User: How does a small helical binder hold a surface that mixes exposed aromatic rings and prolines with charged side chains? The target is an NADPH-dependent FMN reductase-like domain-containing protein from Bacillales.

Target sequence: MADRNLKIAMICGSLRKQSYNRKLLEVMIEKKPSHWQMKEIEIDTIPFFNQDIEAEGDPESVQQLKEAIDEAIDEADGVIVVSPEYNSGSPAVLKNALDWASRPAKGTVLKHKPFALAGASPGGAGTVQSQGQTRQTLLTLDAYIMPGPKIMVGSVHNKLSEDQSEIADEATIKRVEKFLSAFEEWMLHFK

Starting minibinder: SRLIRQLIEAGQYGEGRPAAEILAYIERRGFDELAAIFREAYAESENGDVDDIYYYMIKLIREPQ

Computed backbone of the complex, before any changes:
């Protein structure tokens, strides 16, 4: 029987420890199939993308951070992005990580990589515009972005457990389970 | 992977759009096999919910690699 272990990279667009998007990522970790190996890519310490830095070679710390991002994406069978929406757009830290991973443009680890998008916000639309911007970036880089199901958790402050430590809304959790099931099938189309 | 690439294109067009507009787009592009899969997925969906439709479409597509 073929080994069905899948490696999923996670990118969280929020740097806050107690962000709603951290809570959403935790639901995914809890509800994932047992054969998924999920690993978060750290994106908070790499400097803003700058072609002068890329061209010169940067101190080892930046080069190591770029290589770590590239390796995590390259090794993954798929990537899930969980991100808030700031000012109708995607967070700068998320765009920056994608900009670094897009280099060099020829042979980017993003090309043909399966992606799925998710987000949570207290607003009613649940990150729809942030996801639109990220989708546009990924499509330009020829990533294989899953068209749906999408996770857009609106009014998320009303969907928490009584102690507010986790997302507890049953309908939201069911949508996450369906999203993960669909993403497994999506990834398998490309293996 | 022709169907998968067509589905990705339809997904980009269909962002924020109801199921009827997405199907109309698929038909205008001449993606006849994808349109048939969309209709089958629609029939399985809960009241034409677009995420349900995509869920079933992903499971219905069969392509050689």
């Amino acid at each position: 029987m073929a080994d069905r272990n899948l490696k999923i990279a996670m990118i969280c667009g929020s740097l806050r420890k107690q962000s709603y998007n951290r809570k959403l990522l935790e639901v995914m970790i809890e509800k994932k199939p047992s054969h998924w190996q999920m690993k978060e890519i750290e994106i908070d310490t790499i400097p803003f993308f700058n072609q002068d830095i890329e061209a010169e070679g940067d101190p080892e710390s930046v080069q190591q951070l770029k290589e770590a991002i590239d390796e995590a994406i390259d090794e993954a069978d798929g990537v899930i992005v969980v991100s808030p929406e700031y000012n109708s757009g995607s967070p700068a830290v998320l765009k920056n990580a994608l900009d670094w991973a897009s280099r060099p443009a020829k042979g980017t680890v993003l090309k043909h990589k399966p992606f799925a998008l998710a987000g949570a916000s207290p607003g009613g639309a649940g990150t729809v515009q942030s996801q639109g911007q990220t989708r546009q970036t990924l499509l330009t880089l020829d990533a294989y972005i899953m068209p749906g199901p999408k996770i857009m958790v609106g009014s998320v402050h009303n969907k928490l457990s009584e102690d507010q430590s986790e997302i507890a809304d049953e309908a939201t959790i069911k949508r996450v389970e369906k999203f993960l099931s669909a993403f497994e099938e999506w990834m398998l189309h490309f293996k | 992977s022709r169907l998968i690439r067509q589905l990705i294109e339809a997904g980009q067009y269909g962002e924020g759009r109801p199921a009827a507009e997405i199907l109309a787009y698929i038909e205008r592009r001449g993606f006849d096999e994808l349109a048939a899969i969309f209709r089958e997925a629609y029939a399985e969906s809960e009241n034409g919910d677009v995420d349900d439709i995509y869920y079933y479409m992903i499971k219905l597509i069969r392509e050689p690699q």

Model: It has to cover the nonpolar groups while leaving the charges with partners or water. Binder helices 1 and 4 lie against the target's loop from Tyr144 to Lys150 and the helix carrying Trp186, His189 and Phe190. Every structure and outcome here is computed, and none is measured.

User: What happens on changing binder Gly11 to Ala? This helix 1 glycine only grazes target Pro147.

Model: The predicted loss is large, and the start remains the running best. The variant cannot be placed reliably on the target, so there are no contacts to explain why.

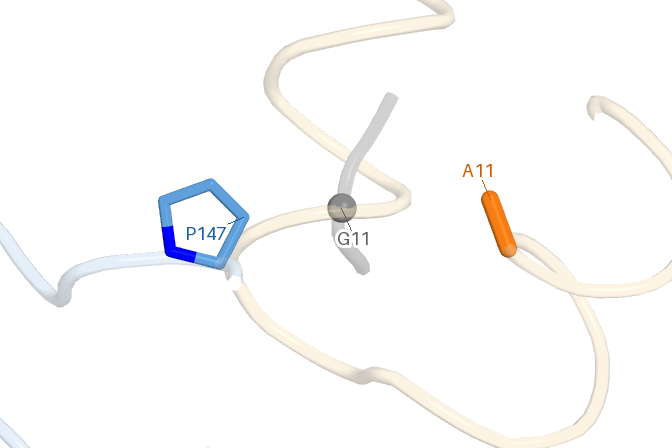
Gly11 to Ala, overlaid on the earlier pose near target Pro147, with the old residue gray, the new orange and the target blue. In every panel, a dashed line is a polar contact in that particular model; only those that persist from model to model count as bonds in the text.

User: What about Arg5 to Met with Glu44 to Leu? Arg5, in helix 1, hydrogen-bonds to target Tyr144, while Glu44, in helix 3, has no lasting target contact.

Model: This variant comes out ahead in the prediction and becomes the running best. Met5 lies against Tyr144, and Leu44 stays off the interface. A flexible nonpolar chain may suit that ring, though neither change is tested alone.

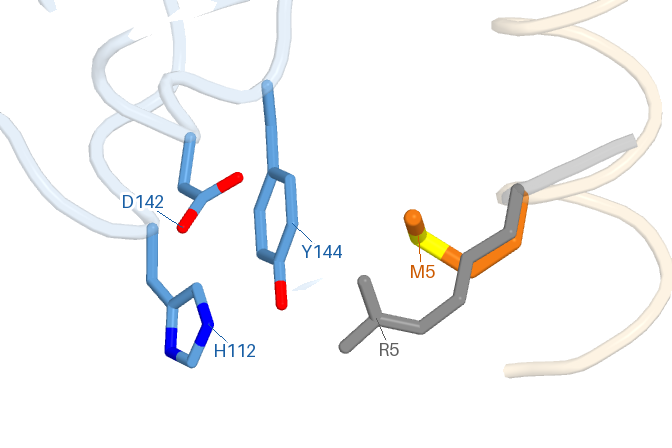
Arg5 to Met, with target His112, Asp142 and Tyr144.

User: And Ile4 to Val, where helix 1 meets target Trp186, His189 and Phe190?

Model: The prediction is essentially level, so Ile4 stays. Valine reaches the same rings, suggesting that a slightly smaller branched side chain suffices. Elsewhere, binder Asp51 gains a salt bridge to target Arg175.

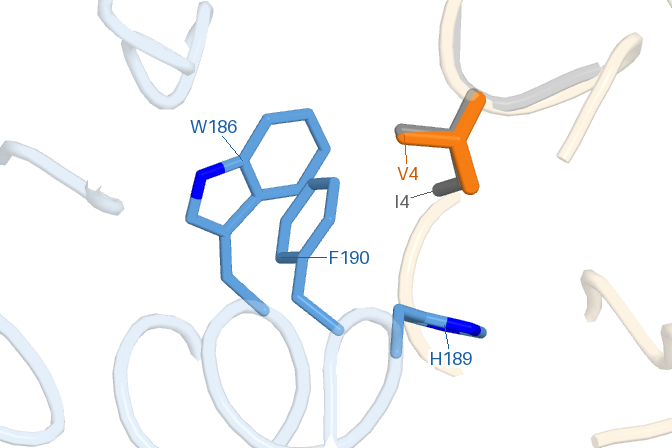
Ile4 to Val, with target Trp186, His189 and Phe190.

User: Suppose Gly11 to Ala comes with Gln12 to Asp and Glu63 to Leu. In helix 1, Gly11 skims target Pro147 and Gln12 rests on target Leu139. Glu63, in the tail, has no steady partner.

Model: The predicted effect is positive, and all three changes enter the running best. Ala11 sits against Pro147, Asp12 only brushes target Arg135 and Leu139, and Leu63 lies across target Glu185, Leu188 and His189. Binder Glu15 also pairs with target Lys150, and binder Pro64 meets His189. The tail's added coverage is a plausible contributor. Since Ala11 alone was a large loss, its effect appears to depend on the surrounding sequence.

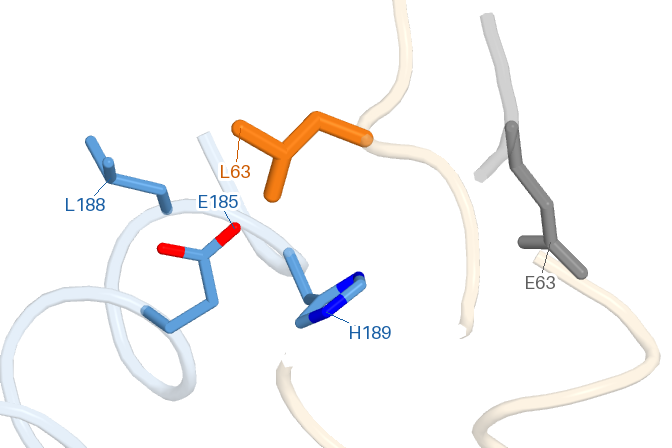
Glu63 to Leu, with the old binder overlaid on the new pose by target Glu185, Leu188 and His189.

User: What does Arg62 to Pro do? That tail arginine makes only glancing contact with target His189.

Model: The modelled interaction gets stronger, and Pro62 is carried forward. Its contact with His189 is just as faint, so the contacts do not explain the gain. Proline restricts the backbone and might steady the tail beside binder Leu63.

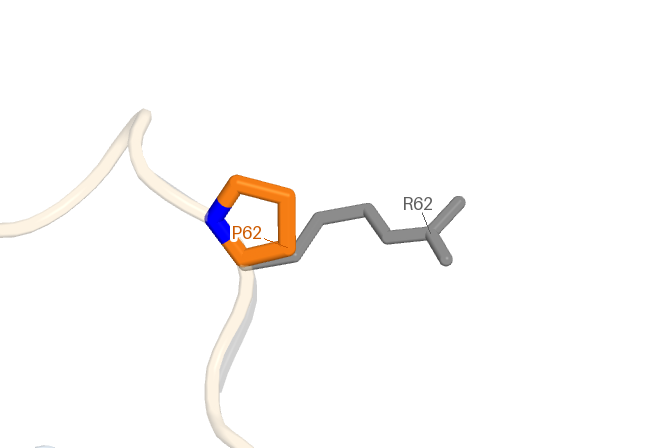
Arg62 to Pro, with no target residue near enough to draw.

User: How about Leu7 to Tyr, Ile61 to Lys and Leu63 to Phe? Leu7, in helix 1, touches target Pro147. In the tail, Ile61 touches target His189, and Leu63 both Leu188 and His189.

Model: The variant falls far behind in the prediction and is set aside. Tyr7 keeps Pro147 and adds target Trp186, but Lys61 leaves the surface and Phe63 keeps only His189. In helix 4, binder Asp51 loses its hydrogen bond to the target's Lys150 backbone, and binder Tyr55 loses target Pro149 and Ala182. The larger rings may unsettle the fit while the lysine removes nonpolar coverage.

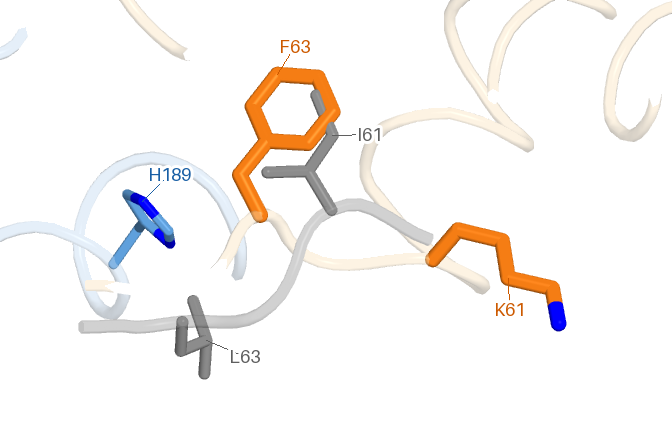
Leu63 to Phe and Ile61 to Lys, with the old binder overlaid on the new pose by target His189.

User: What of Ile8 to Thr with Asp51 to Asn? Ile8, in helix 1, contacts target Tyr144 and Trp186. Asp51 rests on target Pro149 and hydrogen-bonds to the Lys150 backbone.

Model: The predicted effect is strongly negative, and neither change is kept. No dependable arrangement of the complex emerges. Threonine offers the rings less nonpolar surface, and asparagine removes a charge near basic target residues, so either or both could be responsible.

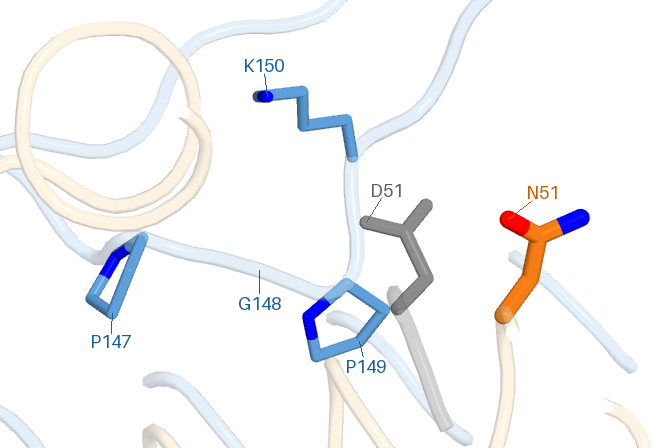
Asp51 to Asn, overlaid on the earlier pose near target Pro147, Gly148, Pro149 and Lys150.

User: Take Glu15 to Asp, Tyr55 to Met and Leu63 to Glu. Glu15, in a loop, forms salt bridges with target Arg135 and Lys150. Tyr55 covers target Pro149, Lys178 and Ala182, and Leu63 covers Leu188 and His189.

Model: A large predicted loss leaves the running best unchanged. The shorter Asp15 hardly reaches its partners, Met55 misses Ala182, and Glu63 keeps Leu188 but sits near the negative target Glu185. Binder Asp52 and Lys59 also lose their links to target Lys178 and Ser181, respectively. Lost salt bridges, thinner packing and repulsion probably add up.

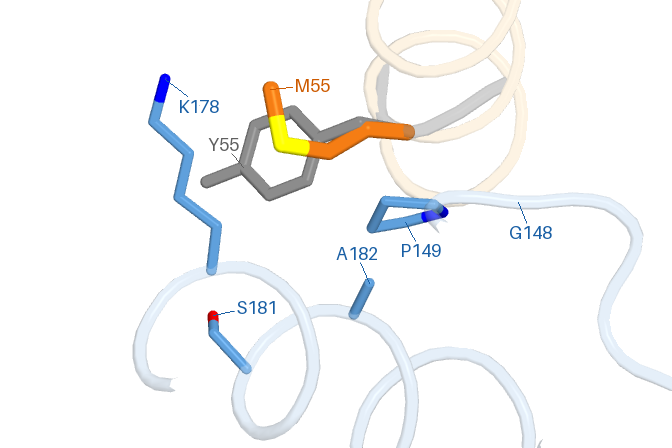
Tyr55 to Met, with target Pro149, Lys178, Ser181 and Ala182.

User: And Asp12 to Glu, Lys59 to Asp and Leu63 to Tyr? Asp12 brushes target Arg135 and Leu139, Lys59 in helix 4 hydrogen-bonds to target Ser181, and Leu63 lies on Leu188 and His189.

Model: The modelled interaction gets much weaker, so the variant is dropped. The binder sits differently: Glu12 has no stable partner, Asp59 moves to target Pro149 and Lys150, and Tyr63 lands among target Val128, Gly132, Arg135, Lys150 and Met152. These new contacts probably reflect disruption of the earlier fit, perhaps partly because Asp59 would have been near target Glu185.

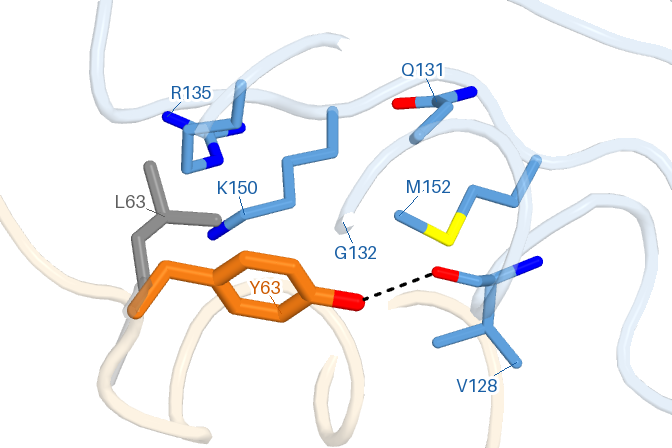
Leu63 to Tyr, with the old binder overlaid on the new pose by target Val128, Gly132, Arg135, Lys150 and Met152.

User: What follows from Leu7 to Trp, Glu15 to Tyr and Asp51 to Trp? On the target, Leu7 touches Pro147, Glu15 pairs with Arg135 and Lys150, and Asp51 holds Pro149 and the Lys150 backbone.

Model: This one comes out behind in the prediction and is not kept. Trp7 adds target Trp186, Tyr15 hydrogen-bonds to the backbone of target Val128 and Gly132, and Trp51 adds target Arg175 and Lys178. However, the salt bridges from binder positions 15 and 52 disappear, and binder Ile58 loses Trp186. Extra aromatic surface apparently does not repay those losses.

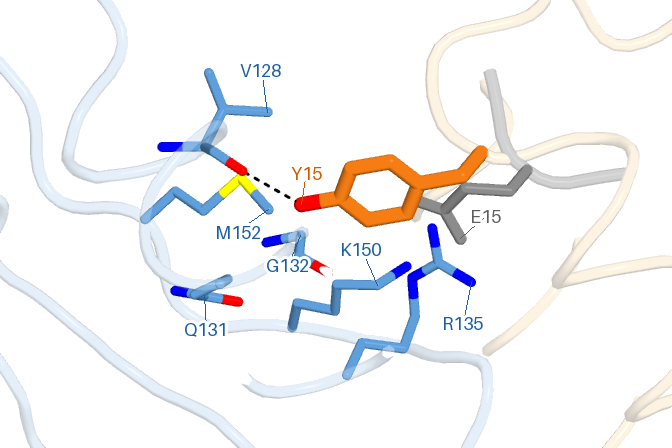
Glu15 to Tyr, with target Val128, Gly132, Arg135, Lys150 and Met152.

User: How does Ile8 to Arg fare with Asp12 to Gln? Ile8 lies against target Tyr144 and Trp186, and Asp12 skims Arg135 and Leu139.

Model: The predicted effect is about neutral, and the running best stands. Arg8 retains both rings, adding a salt bridge to target Asp142 and a hydrogen bond to the Ala143 backbone. Gln12 rests on Leu139, and target Lys150 switches its salt bridge from binder Glu15 to Asp51. Arginine's hydrocarbon stem may stand in for isoleucine, with the polar contacts merely repaying the cost of shedding water.

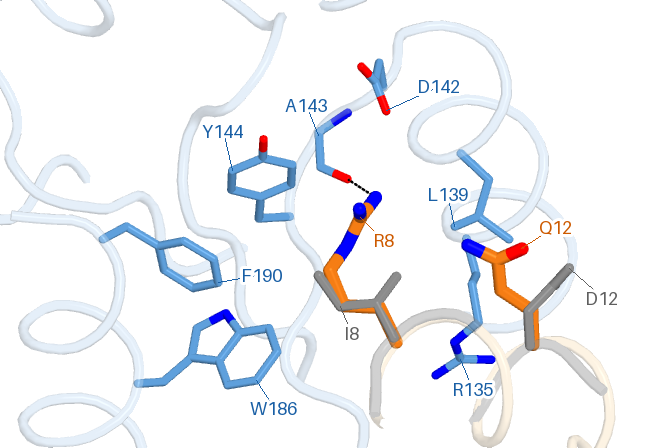
Ile8 to Arg and Asp12 to Gln, with target Leu139, Asp142, Ala143, Tyr144 and Trp186.

User: Consider Leu7 to Gly, Glu15 to Gly and Leu63 to Val. Their target partners are Pro147 for Leu7, Arg135 and Lys150 for Glu15, and Leu188 and His189 for Leu63.

Model: Together they bring a large predicted loss and are discarded. Neither glycine holds the target, and Val63 reaches only Leu188, although binder Asp51 picks up a salt bridge to Lys150. Lost side-chain contact is the likely cause, and glycine may also loosen helix 1.

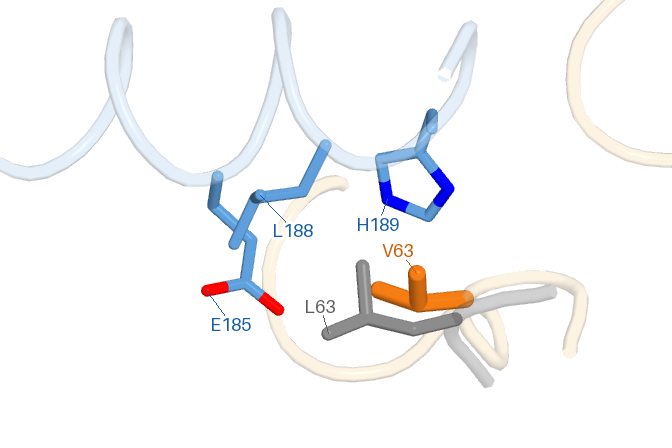
Leu63 to Val, with target Glu185, Leu188 and His189.

User: What about Ile8 to Met with Leu63 to Arg? Ile8 contacts target Tyr144 and Trp186, and Leu63 target Leu188 and His189.

Model: The variant roughly ties with the running best in the prediction and does not replace it. Met8 keeps both rings and adds target Phe190. Arg63 keeps leucine's partners and forms a salt bridge with target Glu185. Both positions seem to accept long, flexible chains that preserve the packing.

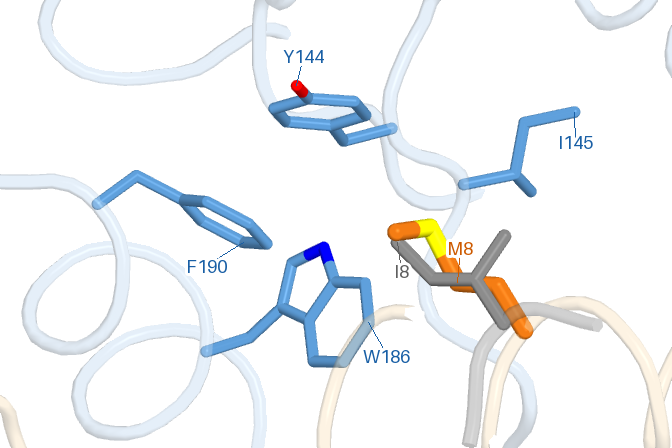
Ile8 to Met, with target Tyr144, Ile145, Trp186 and Phe190.

User: And Ile4 to Met, Asp51 to Tyr and Pro62 to Glu? On the target, Ile4 meets Trp186, His189 and Phe190, Asp51 holds Pro149 and the Lys150 backbone, and Pro62 grazes His189.

Model: The modelled interaction becomes far weaker, and none is retained. Met4 keeps the same partners, and Glu62 remains marginal. Tyr51 leans on Lys150 but loses the hydrogen bond and Pro149, while a backbone hydrogen bond to His189 passes from binder Ile58 to Ile61. Losing the aspartate's anchoring and the proline's stiffness could both matter.

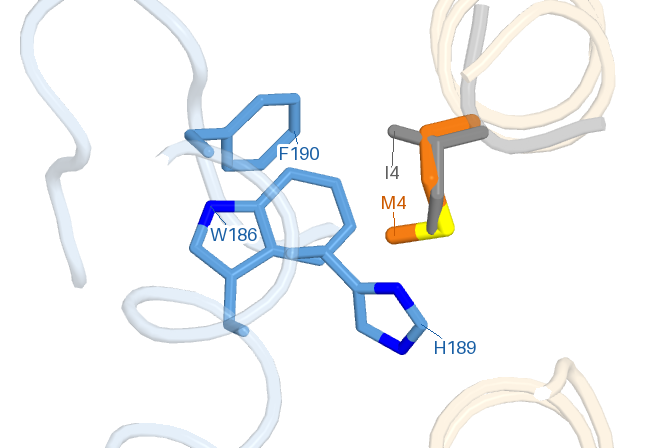
Ile4 to Met, with target Trp186, His189 and Phe190.

User: What comes of Asp12 to Arg with Asp49 to Glu? Asp12 lightly touches target Arg135 and Leu139, and Asp49, in a loop, has no regular contact.

Model: The prediction hardly moves, so both aspartates stay. Arg12 lies on Leu139, Glu49 remains unengaged, and target Lys150 again trades binder Glu15 for Asp51. Charge at position 12 appears to matter little.

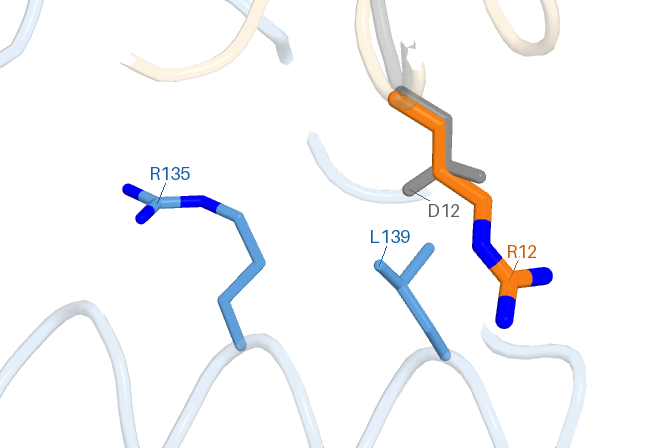
Asp12 to Arg, with target Arg135 and Leu139.

User: And Pro64 to Arg, where the tail rests against target His189?

Model: There is no clear predicted gain or loss, and Pro64 stays. Arg64 makes no lasting contact, suggesting that this touch on His189 is dispensable.

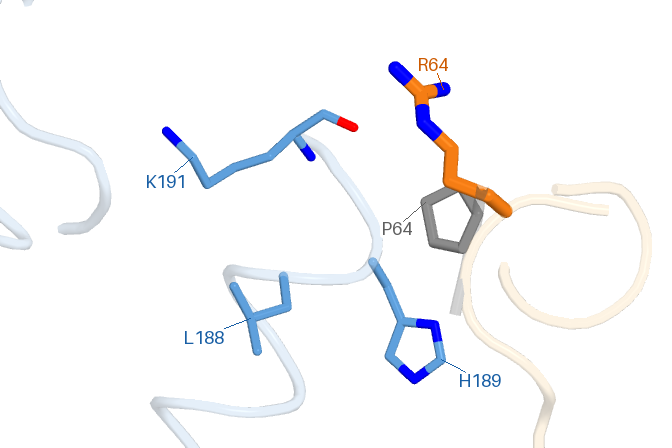
Pro64 to Arg, with target Leu188, His189 and Lys191.

User: Which design is best overall?

Model: It combines Arg5 to Met, Gly11 to Ala, Gln12 to Asp, Glu44 to Leu, Arg62 to Pro and Glu63 to Leu. It comes out far ahead of the start in the prediction, with a confidently modelled interface.

Its sequence: SRLIMQLIEAADYGEGRPAAEILAYIERRGFDELAAIFREAYALSENGDVDDIYYYMIKLIPLPQ

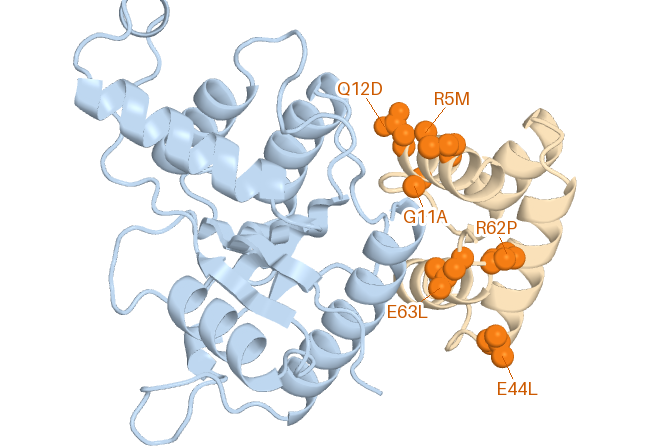
The whole complex, with the target pale blue, the binder pale orange and side chains that differ from the start as orange spheres.

User: What does this target want from a binder?

Model: The predictions favor moderately sized nonpolar side chains at binder positions 4, 5, 7, 8 and 58, covering target Tyr144, Met146, Pro147, Trp186 and Phe190, with binder Tyr54 and Tyr55 along the target loop. They favor acidic partners around that patch: binder Glu15 for target Arg135 and Lys150, binder Asp51 for the Lys150 backbone, and binder Asp52 for target Lys178. In the tail, they favor Pro62, with Ile61 against target His189 and Leu63 spanning Leu188 and His189.

Binder positions 12 and 64 look permissive, and arginine is tolerated at 8 and 63. The changes to avoid are a shortened side chain at 15, an acid near target Glu185, and large rings at 7, 15, 51 or 63, though each warning rests on variants with several changes at once.